Substitutions in an antibody Fv against ZapA

The target is cell division protein ZapA from Bacillota: MNEDQKNKLTVMIFGQQYKIVGNASSNYMRMIAGHVDDKMRQIAESNPRLDTTKIAVLTAVNIADEYFRLKEEYDELVKLLEE

The starting Fv, numbered sequentially along each chain, is: VH: QVQLVESGGGLVKPGGSLRLSCAASGFTIRFFWMSWVRQAPGKGLEWVGRIRGRFYRYTTDYAAPVKGRFTFSRDDSKNTLYLQMSSLKTEDTALYYCTTNTYTYDSDDDINDYWGQGTLVTVSS VL: DIQMTQSPSSLSASVGDRVTITCRASQSVRNYLNWYQQKPGKAPKFLIYAASNLAGGVPSRFRGSGSGTDFTLTISSLQPEDFATYYCQQIMYTRWTFGQGTKVEIK

Predicted complex (target, then binder):
């Protein structure tokens, strides 16, 4: 929506349309949508019997895992720089 | 104005090597997934592979016939893709296109993918 | 790799005809199916994405339908500029594949 000067666009993720709104550029938002779409397709390819809901949940778990692994690496780097 | 220009094609003997370039203008390729697609004379389209953008750490995928012989790279500071071909075979003879062929579509922007005009590679004795 | 088989391989038609081209995948590609148009000496042109959505600037006489393994491209009233070769492409799996093409010629 336009009420907060935010970007709005329609993207396709795992075969479905979604409207997303954010402060980031349209190209960045398309890239995030593409990342989620790519992860869902990878999981679907490896798990052909999972339904869309389970694929979406596994995708969220994978992204959360990547986040916490990166956060752990960041925290260790900061700790080393303080030493 | 968006433009993709392939170069570096030519005649090469079997077993030889060749490096193709794809120079982009009118847009920045940094975040785009880029693909190579080839077309043998008088034949259909064949996907060769992809190289992902900066946030994907430039990971690549290759079609089975070229895996191990072709290597993609990109130089985002020069807005250019590269295709290094080695151990070339006669069946690699084709017009080679670079393209932005993407996973995600935005129906509100009327976005089309972009293609170059291709560069011809001929592998012949 | 997923095989994409188009039918027919070629067809002859007159201006104004309704043209139907089919594309069959060897296993489900859901709706991750694109269509391309290619004229001689030119790069392919993006026509349809996600099985049924028109790319920008594509005339409404083009229609895509289907899901899973069976897909159809329909041209409701063939125009002189529509004589070309048409390719389907799946992008569901890591290694993308094109159909062999369907050439649409003047009768």
């Amino acid at each position: 929506m336009n009420e907060d000067q935010k970007n709005k666009l329609t993207v396709m993720i795992f075969g479905q349309q979604y409207k997303i709104v954010g402060n980031a550029s349209s190209n960045y938002m398309r890239m995030i949508a593409g990342h989620v779409d790519d992860k869902m397709r990878q999981i679907a390819e490896s798990n052909p019997r999972l339904d869309t809901t389970k694929i979406a949940v596994l995708t969220a778990v994978n992204i959360a895992d990547e986040y916490f692994r990166l956060k752990e690496e960041y925290d260790e780097l900061v700790k080393l720089l303080e030493e | 104005q968006v433009q993709l220009v392939e170069s570096g094609g030519g005649l090469v003997k079997p077993g030889g090597s060749l490096r193709l370039s794809c120079a982009a203008s009118g847009f920045t390729i940094r975040f785009f997934w880029m693909s190579w697609v080839r077309q043998a004379p008088g034949k259909g389209l064949e996907w060769v592979g992809r190289i992902r953008g900066r946030f994907y750490r430039y990971t690549t995928d290759y079609a089975a016939p070229v895996k191990g012989r072709f290597t993609f790279s990109r130089d985002d500071s020069k807005n250019t893709l590269y295709l290094q071909m080695s151990s070339l075979k006669t069946e690699d003879t084709a017009l080679y296109y670079c393209t932005t062929n993407t996973y995600t579509y935005d129906s509100d922007d009327d976005i089309n993918d972009y293609w170059g005009q291709g560069t011809l590679v001929t592998v012949s004795s | 790799d997923i095989q994409m088989t188009q039918s027919p391989s070629s067809l002859s038609a007159s201006v104004g005809d309704r043209v139907t081209i089919t594309c069959r995948a060897s296993q489900s590609v859901r709706n991750y199916l694109n269509w391309y148009q290619q004229k001689p000496g030119k790069a392919p042109k993006f026509l349809i994405y996600a099985a049924s959505n028109l790319a920008g600037g594509v005339p409404s006489r083009f229609r895509g339908s289907g899901s899973g393994t069976d897909f159809t491209l329909t041209i409701s009233s063939l125009q002189p500029e529509d004589f070309a070769t048409y390719y389907c492409q799946q992008i569901m799996y890591t290694r993308w594949t094109f159909g062999q093409g369907t050439k649409v010629e003047i009768k």

All structures and binding effects here are model predictions, not experimental findings.

The sequence containing heavy-chain R52S+Y103D is predicted to bind far more loosely than the starting design, which remains the reference. Heavy-chain Arg52 only grazes target Asp38, and Tyr103 grazes target Asp37 and Arg41, yet the mutant has no reliable pose. Such faint contacts do not explain the loss, though removing a positive charge and adding a negative one near two target aspartates may be unfavorable.

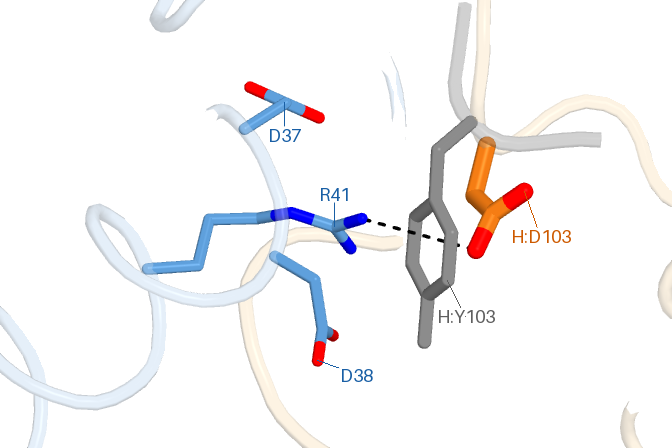
Heavy-chain Y103D near target Asp37, Asp38 and Arg41, with the old side chain gray, the new one orange and target residues blue. Here and below, any dashes link polar atoms that lie close in one sampled model; the text follows the consensus of the predictions, so the two can differ.

The heavy-chain D106S mutant looks like a better binder in the model and becomes the reference. This CDR-H3 position gives up a salt bridge with target Arg30, still packs against Leu9 and Arg30, and gains a hydrogen bond to the Thr10 backbone. Heavy-chain Asp108 also gains that backbone bond and packs against Leu9 and Thr10. A small, neutral hydroxyl probably lets this acidic loop settle against the target's strand.

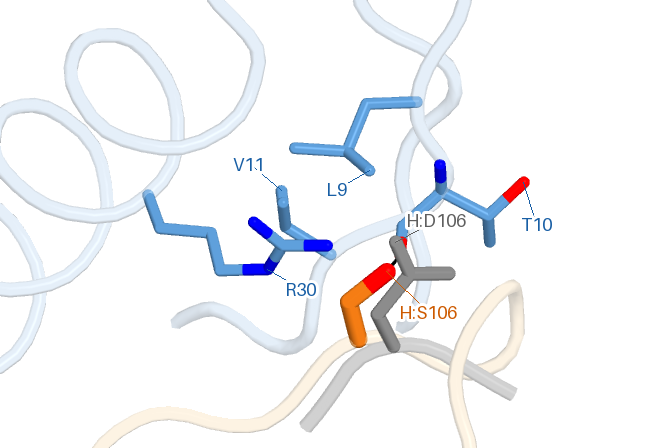
Heavy-chain D106S with target Leu9, Thr10 and Arg30.

For predicted binding, light-chain Y32F+I91P is detrimental. Pro91 keeps the backbone hydrogen bond to target Arg41, but Phe32, lacking the hydroxyl, loses the bonds to target Asp37 and the Phe14 and Gly15 backbone. Heavy-chain Tyr105 also loses its backbone bond with target Met12. A few contacts form elsewhere but apparently do not compensate.

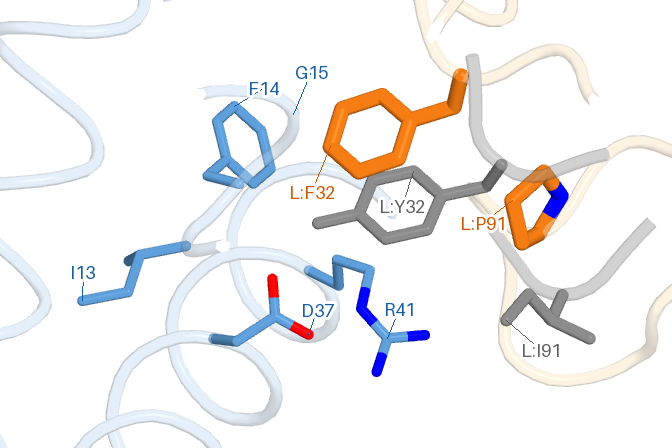
Light-chain Y32F+I91P with target Phe14, Gly15, Asp37 and Arg41.

Against the reference, heavy-chain Y103R+T104I+S106T with light-chain I91V loses heavily on predicted affinity. In the reference, heavy-chain Tyr103 and Thr104 lie against target Gly34, Ser106 bonds to the Thr10 backbone, and light-chain Ile91 bonds to Arg41. The mutant cannot be placed with confidence. Glycine lets a loop approach the helix closely, so reshaped side chains may fit poorly, but no substitution is isolated.

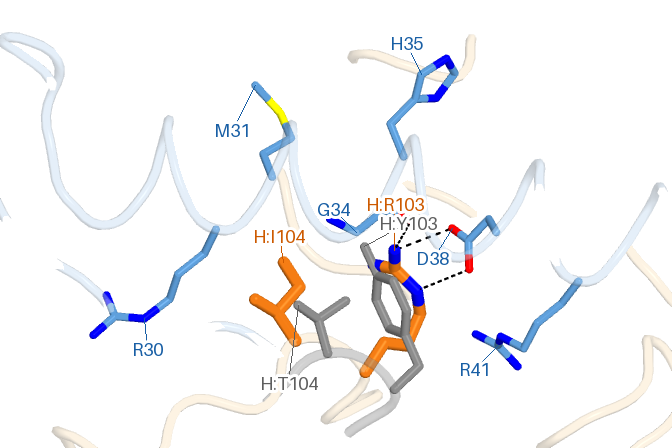
Heavy-chain T104I+Y103R near target Arg30, Gly34 and Asp38.

With heavy-chain D109E and light-chain N31S, predicted binding improves, and this mutant becomes the reference. Glu109 keeps the salt bridge with target Arg30, perhaps more comfortably given its longer reach. Light-chain Ser31 and Tyr32 no longer bond to the target's Gly15 backbone, and heavy-chain Tyr103 leaves Gly34. The contacts do not explain the gain, and neither substitution can be credited alone.

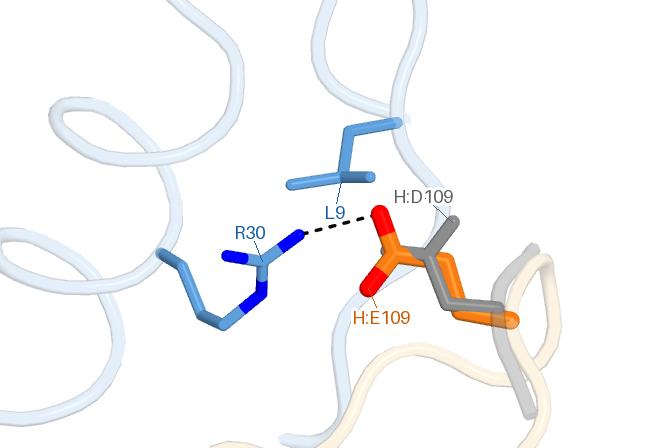
Heavy-chain D109E with target Leu9 and Arg30.

The heavy-chain S107G mutant is predicted to bind more weakly than the reference and is set aside. The backbone hydrogen bond with target Thr10 survives, but heavy-chain Thr104 stops packing against target Gly34, and Ser106 against Leu9. Glycine's flexibility may loosen the loop in this setting.

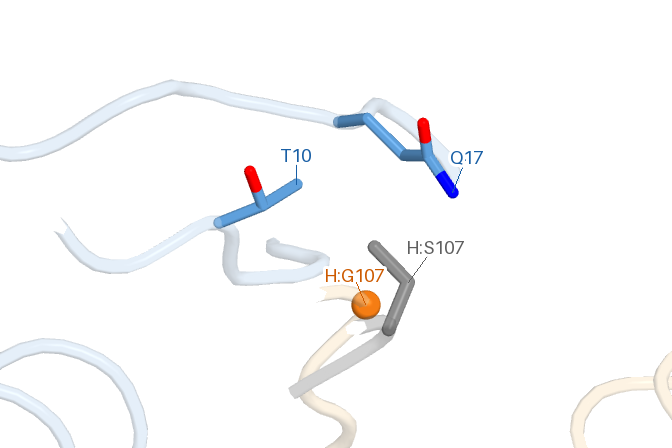
Heavy-chain S107G with target Thr10 and Gln17.

The sequence containing heavy-chain S106G and light-chain Y93E is expected to bind more loosely. Ser106 had packed against target Leu9 and bonded to the Thr10 backbone, while Tyr93 lay against target Glu45. The Fv adopts another pose, with Gly106 just brushing target Leu58 and Glu93 brushing Arg69. Losing the serine hydroxyl and placing an acid beside Glu45 are both plausible causes.

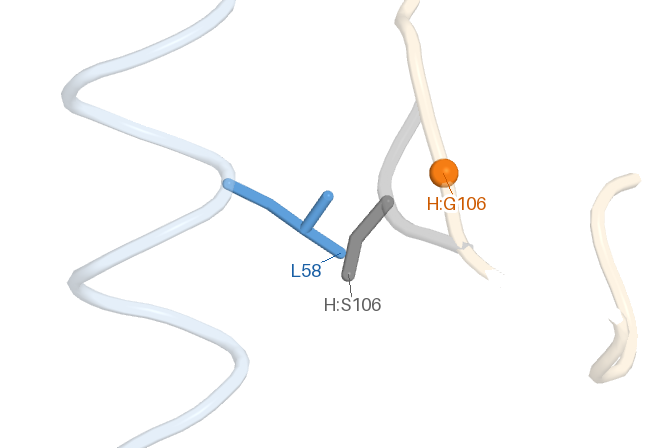
Heavy-chain S106G near target Leu58, with the old binder laid onto the new pose.

The mutant combining heavy-chain D108Q with light-chain Y32D+M92Q+T94R looks like a worse binder in the model. It loses the Asp108 bonds to target Thr10, the Tyr32 and Met92 packing around target Phe14, and the Thr94 bonds to target Glu45. In a different pose, Asp32 pairs with target Arg69 and Arg94 with Glu73, while Gln108 finds no stable partner. These salt bridges seem a poor exchange for the original site.

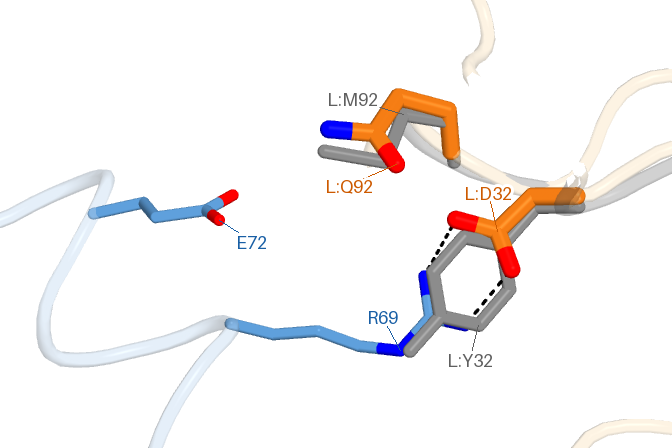
Light-chain Y32D+M92Q near target Arg69 and Glu72, with the old binder laid onto the new pose.

As far as predicted binding goes, heavy-chain S107A with light-chain S31G+I91V+T94R is strongly detrimental. The Fv again relocates. Ala107 leaves target Thr10 and skims Leu50 and Leu58, Gly31 has no lasting contact, Val91 bonds to target Arg69 instead of Arg41, and Arg94 pairs with Glu73. Both relocated mutants with T94R lose the Glu45 bonds, suggesting that threonine's short hydroxyl side chain helps hold the original pose.

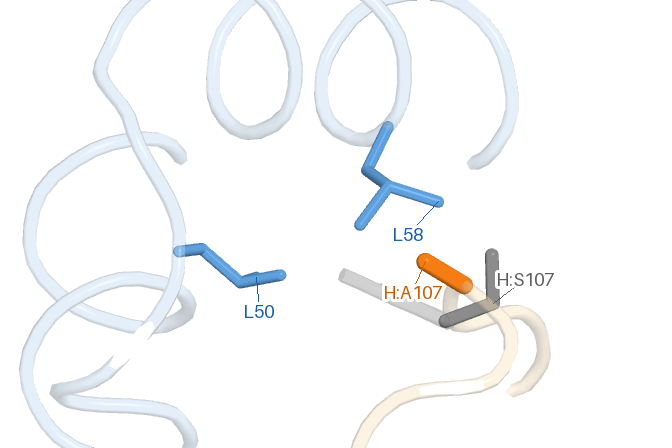
Heavy-chain S107A near target Leu50 and Leu58, with the old binder laid onto the new pose.

Against the reference, heavy-chain Y103G+Y105F+E109N with light-chain Y93N loses by a wide margin on predicted affinity. No dependable pose emerges. Asn109 lacks the charge that paired with target Arg30, and Asn93 lacks the ring that lay against Glu45. The two heavy-chain tyrosines touch the target only lightly in the reference, so any role they play may lie in shaping CDR-H3.

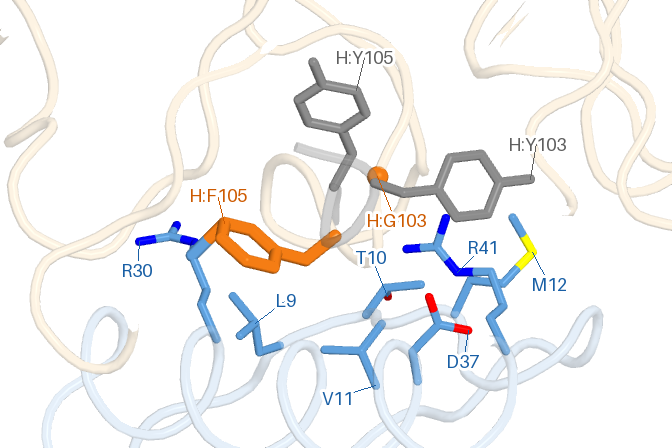
Heavy-chain Y105F+Y103G near target Thr10, Met12, Asp37 and Arg41.

For heavy-chain E109W with light-chain T94N, predicted binding worsens. The salt bridge with target Arg30 and the hydrogen bonds to Glu45 both disappear. In the changed pose, Trp109 grazes target Arg49 and Leu50, and Asn94 has no steady partner. Removing polar anchors on both chains probably frees the Fv to move.

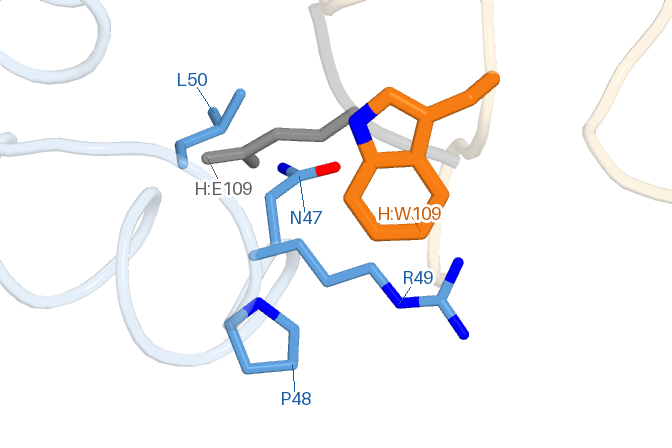
Heavy-chain E109W near target Arg49 and Leu50, with the old binder laid onto the new pose.

The mutant with heavy-chain Y103W and light-chain Y93D is computed to bind far more weakly, and its pose is unresolved. Asp93 puts a negative charge where tyrosine lay against target Glu45, and Trp103 adds bulk near target Asp37 and Arg41. Aspartate, glycine, arginine and tryptophan at heavy-chain 103 all accompany a lost pose, though always alongside other substitutions.

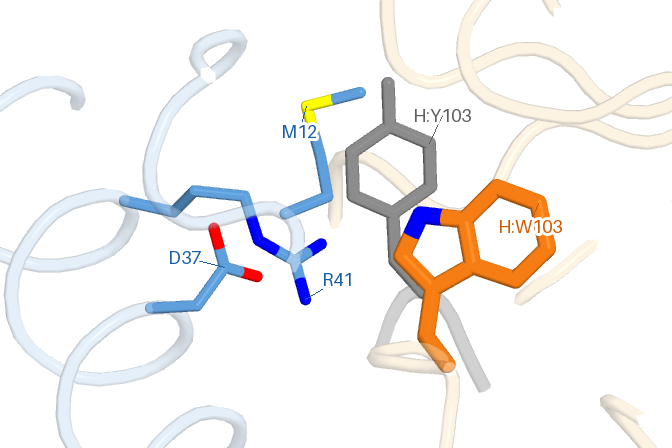
Heavy-chain Y103W near target Met12, Asp37 and Arg41.

The sequence containing light-chain A50I+M92I is predicted to bind much more loosely. Ile50 still packs against target Met12, but position 92 moves from target Phe14 to Arg41. The pose shifts, and heavy-chain Thr104 loses target Gly34. Branched isoleucine may fit Phe14 less well than flexible methionine, or the extra bulk at 50 may push the Fv aside.

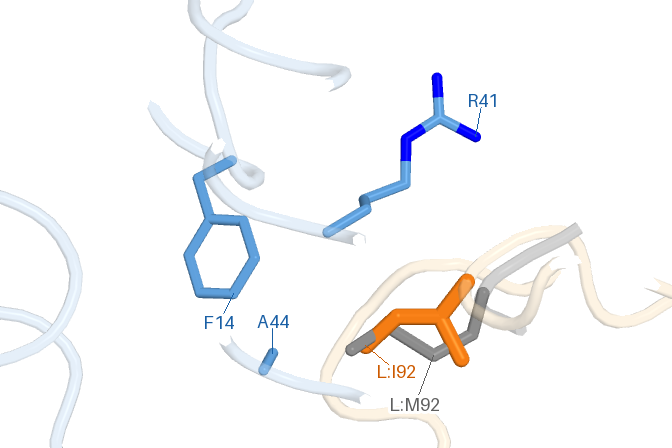
Light-chain M92I with target Phe14, Arg41 and Ala44.

The mutant carrying heavy-chain Y105L+S107W and light-chain S31V+Y32T looks like a far worse binder in the model, with no trustworthy pose. Tyr105 and Ser31 made only slight contacts. However, Trp107 brings a large ring to where the loop's backbone bonds to target Thr10, and Thr32 is probably too short to bridge target Phe14, Asp37 and Arg41 as tyrosine does.

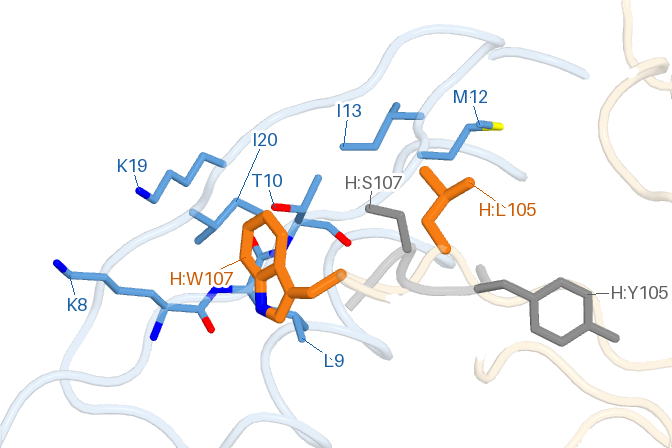
Heavy-chain S107W+Y105L near target Leu9, Thr10 and Met12, with the mutant laid onto the reference pose.

For predicted binding, heavy-chain W33Y+F55L+Y56S+S107G is beneficial, and the mutant becomes the reference. Tyr33 keeps the packing against target Asp38 and adds a hydrogen bond. Leu55 covers target Met31 as well as His35, while Ser56 trades tyrosine's packing and its bonds to the target backbone for a bond to His35. Heavy-chain Phe31 now reaches target Asn27 and Tyr28, and heavy-chain Arg57 pairs with Glu73. Smaller side chains may seat CDR-H1 and CDR-H2 closer to the helix. Gly107 loses its Thr10 bond and was unfavorable alone, so it may be merely tolerated.

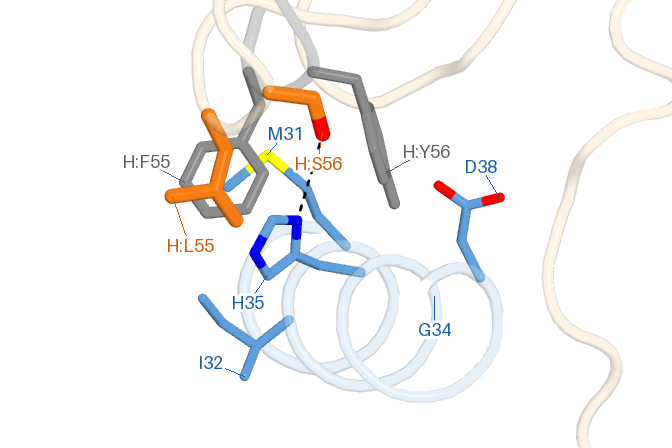
Heavy-chain Y56S+F55L with target Met31, Gly34, His35 and Asp38.

This last mutant is the best overall, with far better predicted binding than the start and a moderately confident interface. It carries heavy-chain W33Y+F55L+Y56S+D106S+S107G+D109E and light-chain N31S: VH: QVQLVESGGGLVKPGGSLRLSCAASGFTIRFFYMSWVRQAPGKGLEWVGRIRGRLSRYTTDYAAPVKGRFTFSRDDSKNTLYLQMSSLKTEDTALYYCTTNTYTYSGDEDINDYWGQGTLVTVSS VL: DIQMTQSPSSLSASVGDRVTITCRASQSVRSYLNWYQQKPGKAPKFLIYAASNLAGGVPSRFRGSGSGTDFTLTISSLQPEDFATYYCQQIMYTRWTFGQGTKVEIK

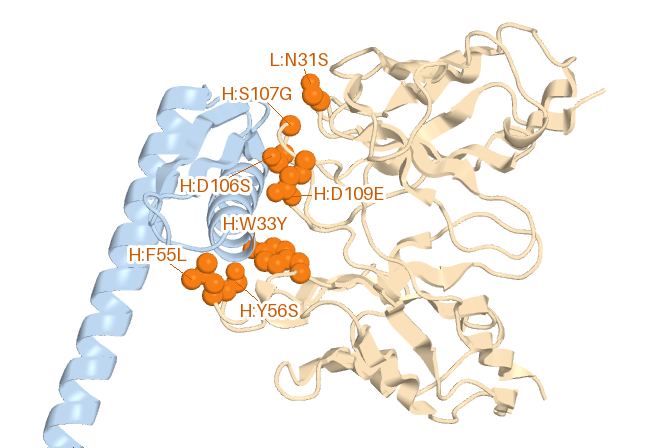
The final complex, with the target pale blue, the binder pale orange and side chains that differ from the start as orange spheres.

The predictions favor a CDR-H3 that hydrogen-bonds to the target's Thr10 to Met12 strand, with serine at heavy-chain 106, aspartate at 108 and an acid at 109 facing target Arg30. Along the target helix, they favor heavy-chain Tyr33 and Arg52 at Asp38, Leu55 and Ser56 around Met31 and His35, and Thr104 against Gly34. On the light chain, they favor Tyr32, whose ring and hydroxyl engage target Phe14, Asp37 and Arg41, flexible Met92 against Phe14, and Tyr93 and Thr94 at Glu45.

They disfavor acids at light-chain 93, bulk at heavy-chain 107, loss of the charge at 109, and replacement of heavy-chain Tyr103 despite its faint contacts. Apart from D106S and S107G, all these substitutions were tested only in combination, so most single-position preferences remain inferences.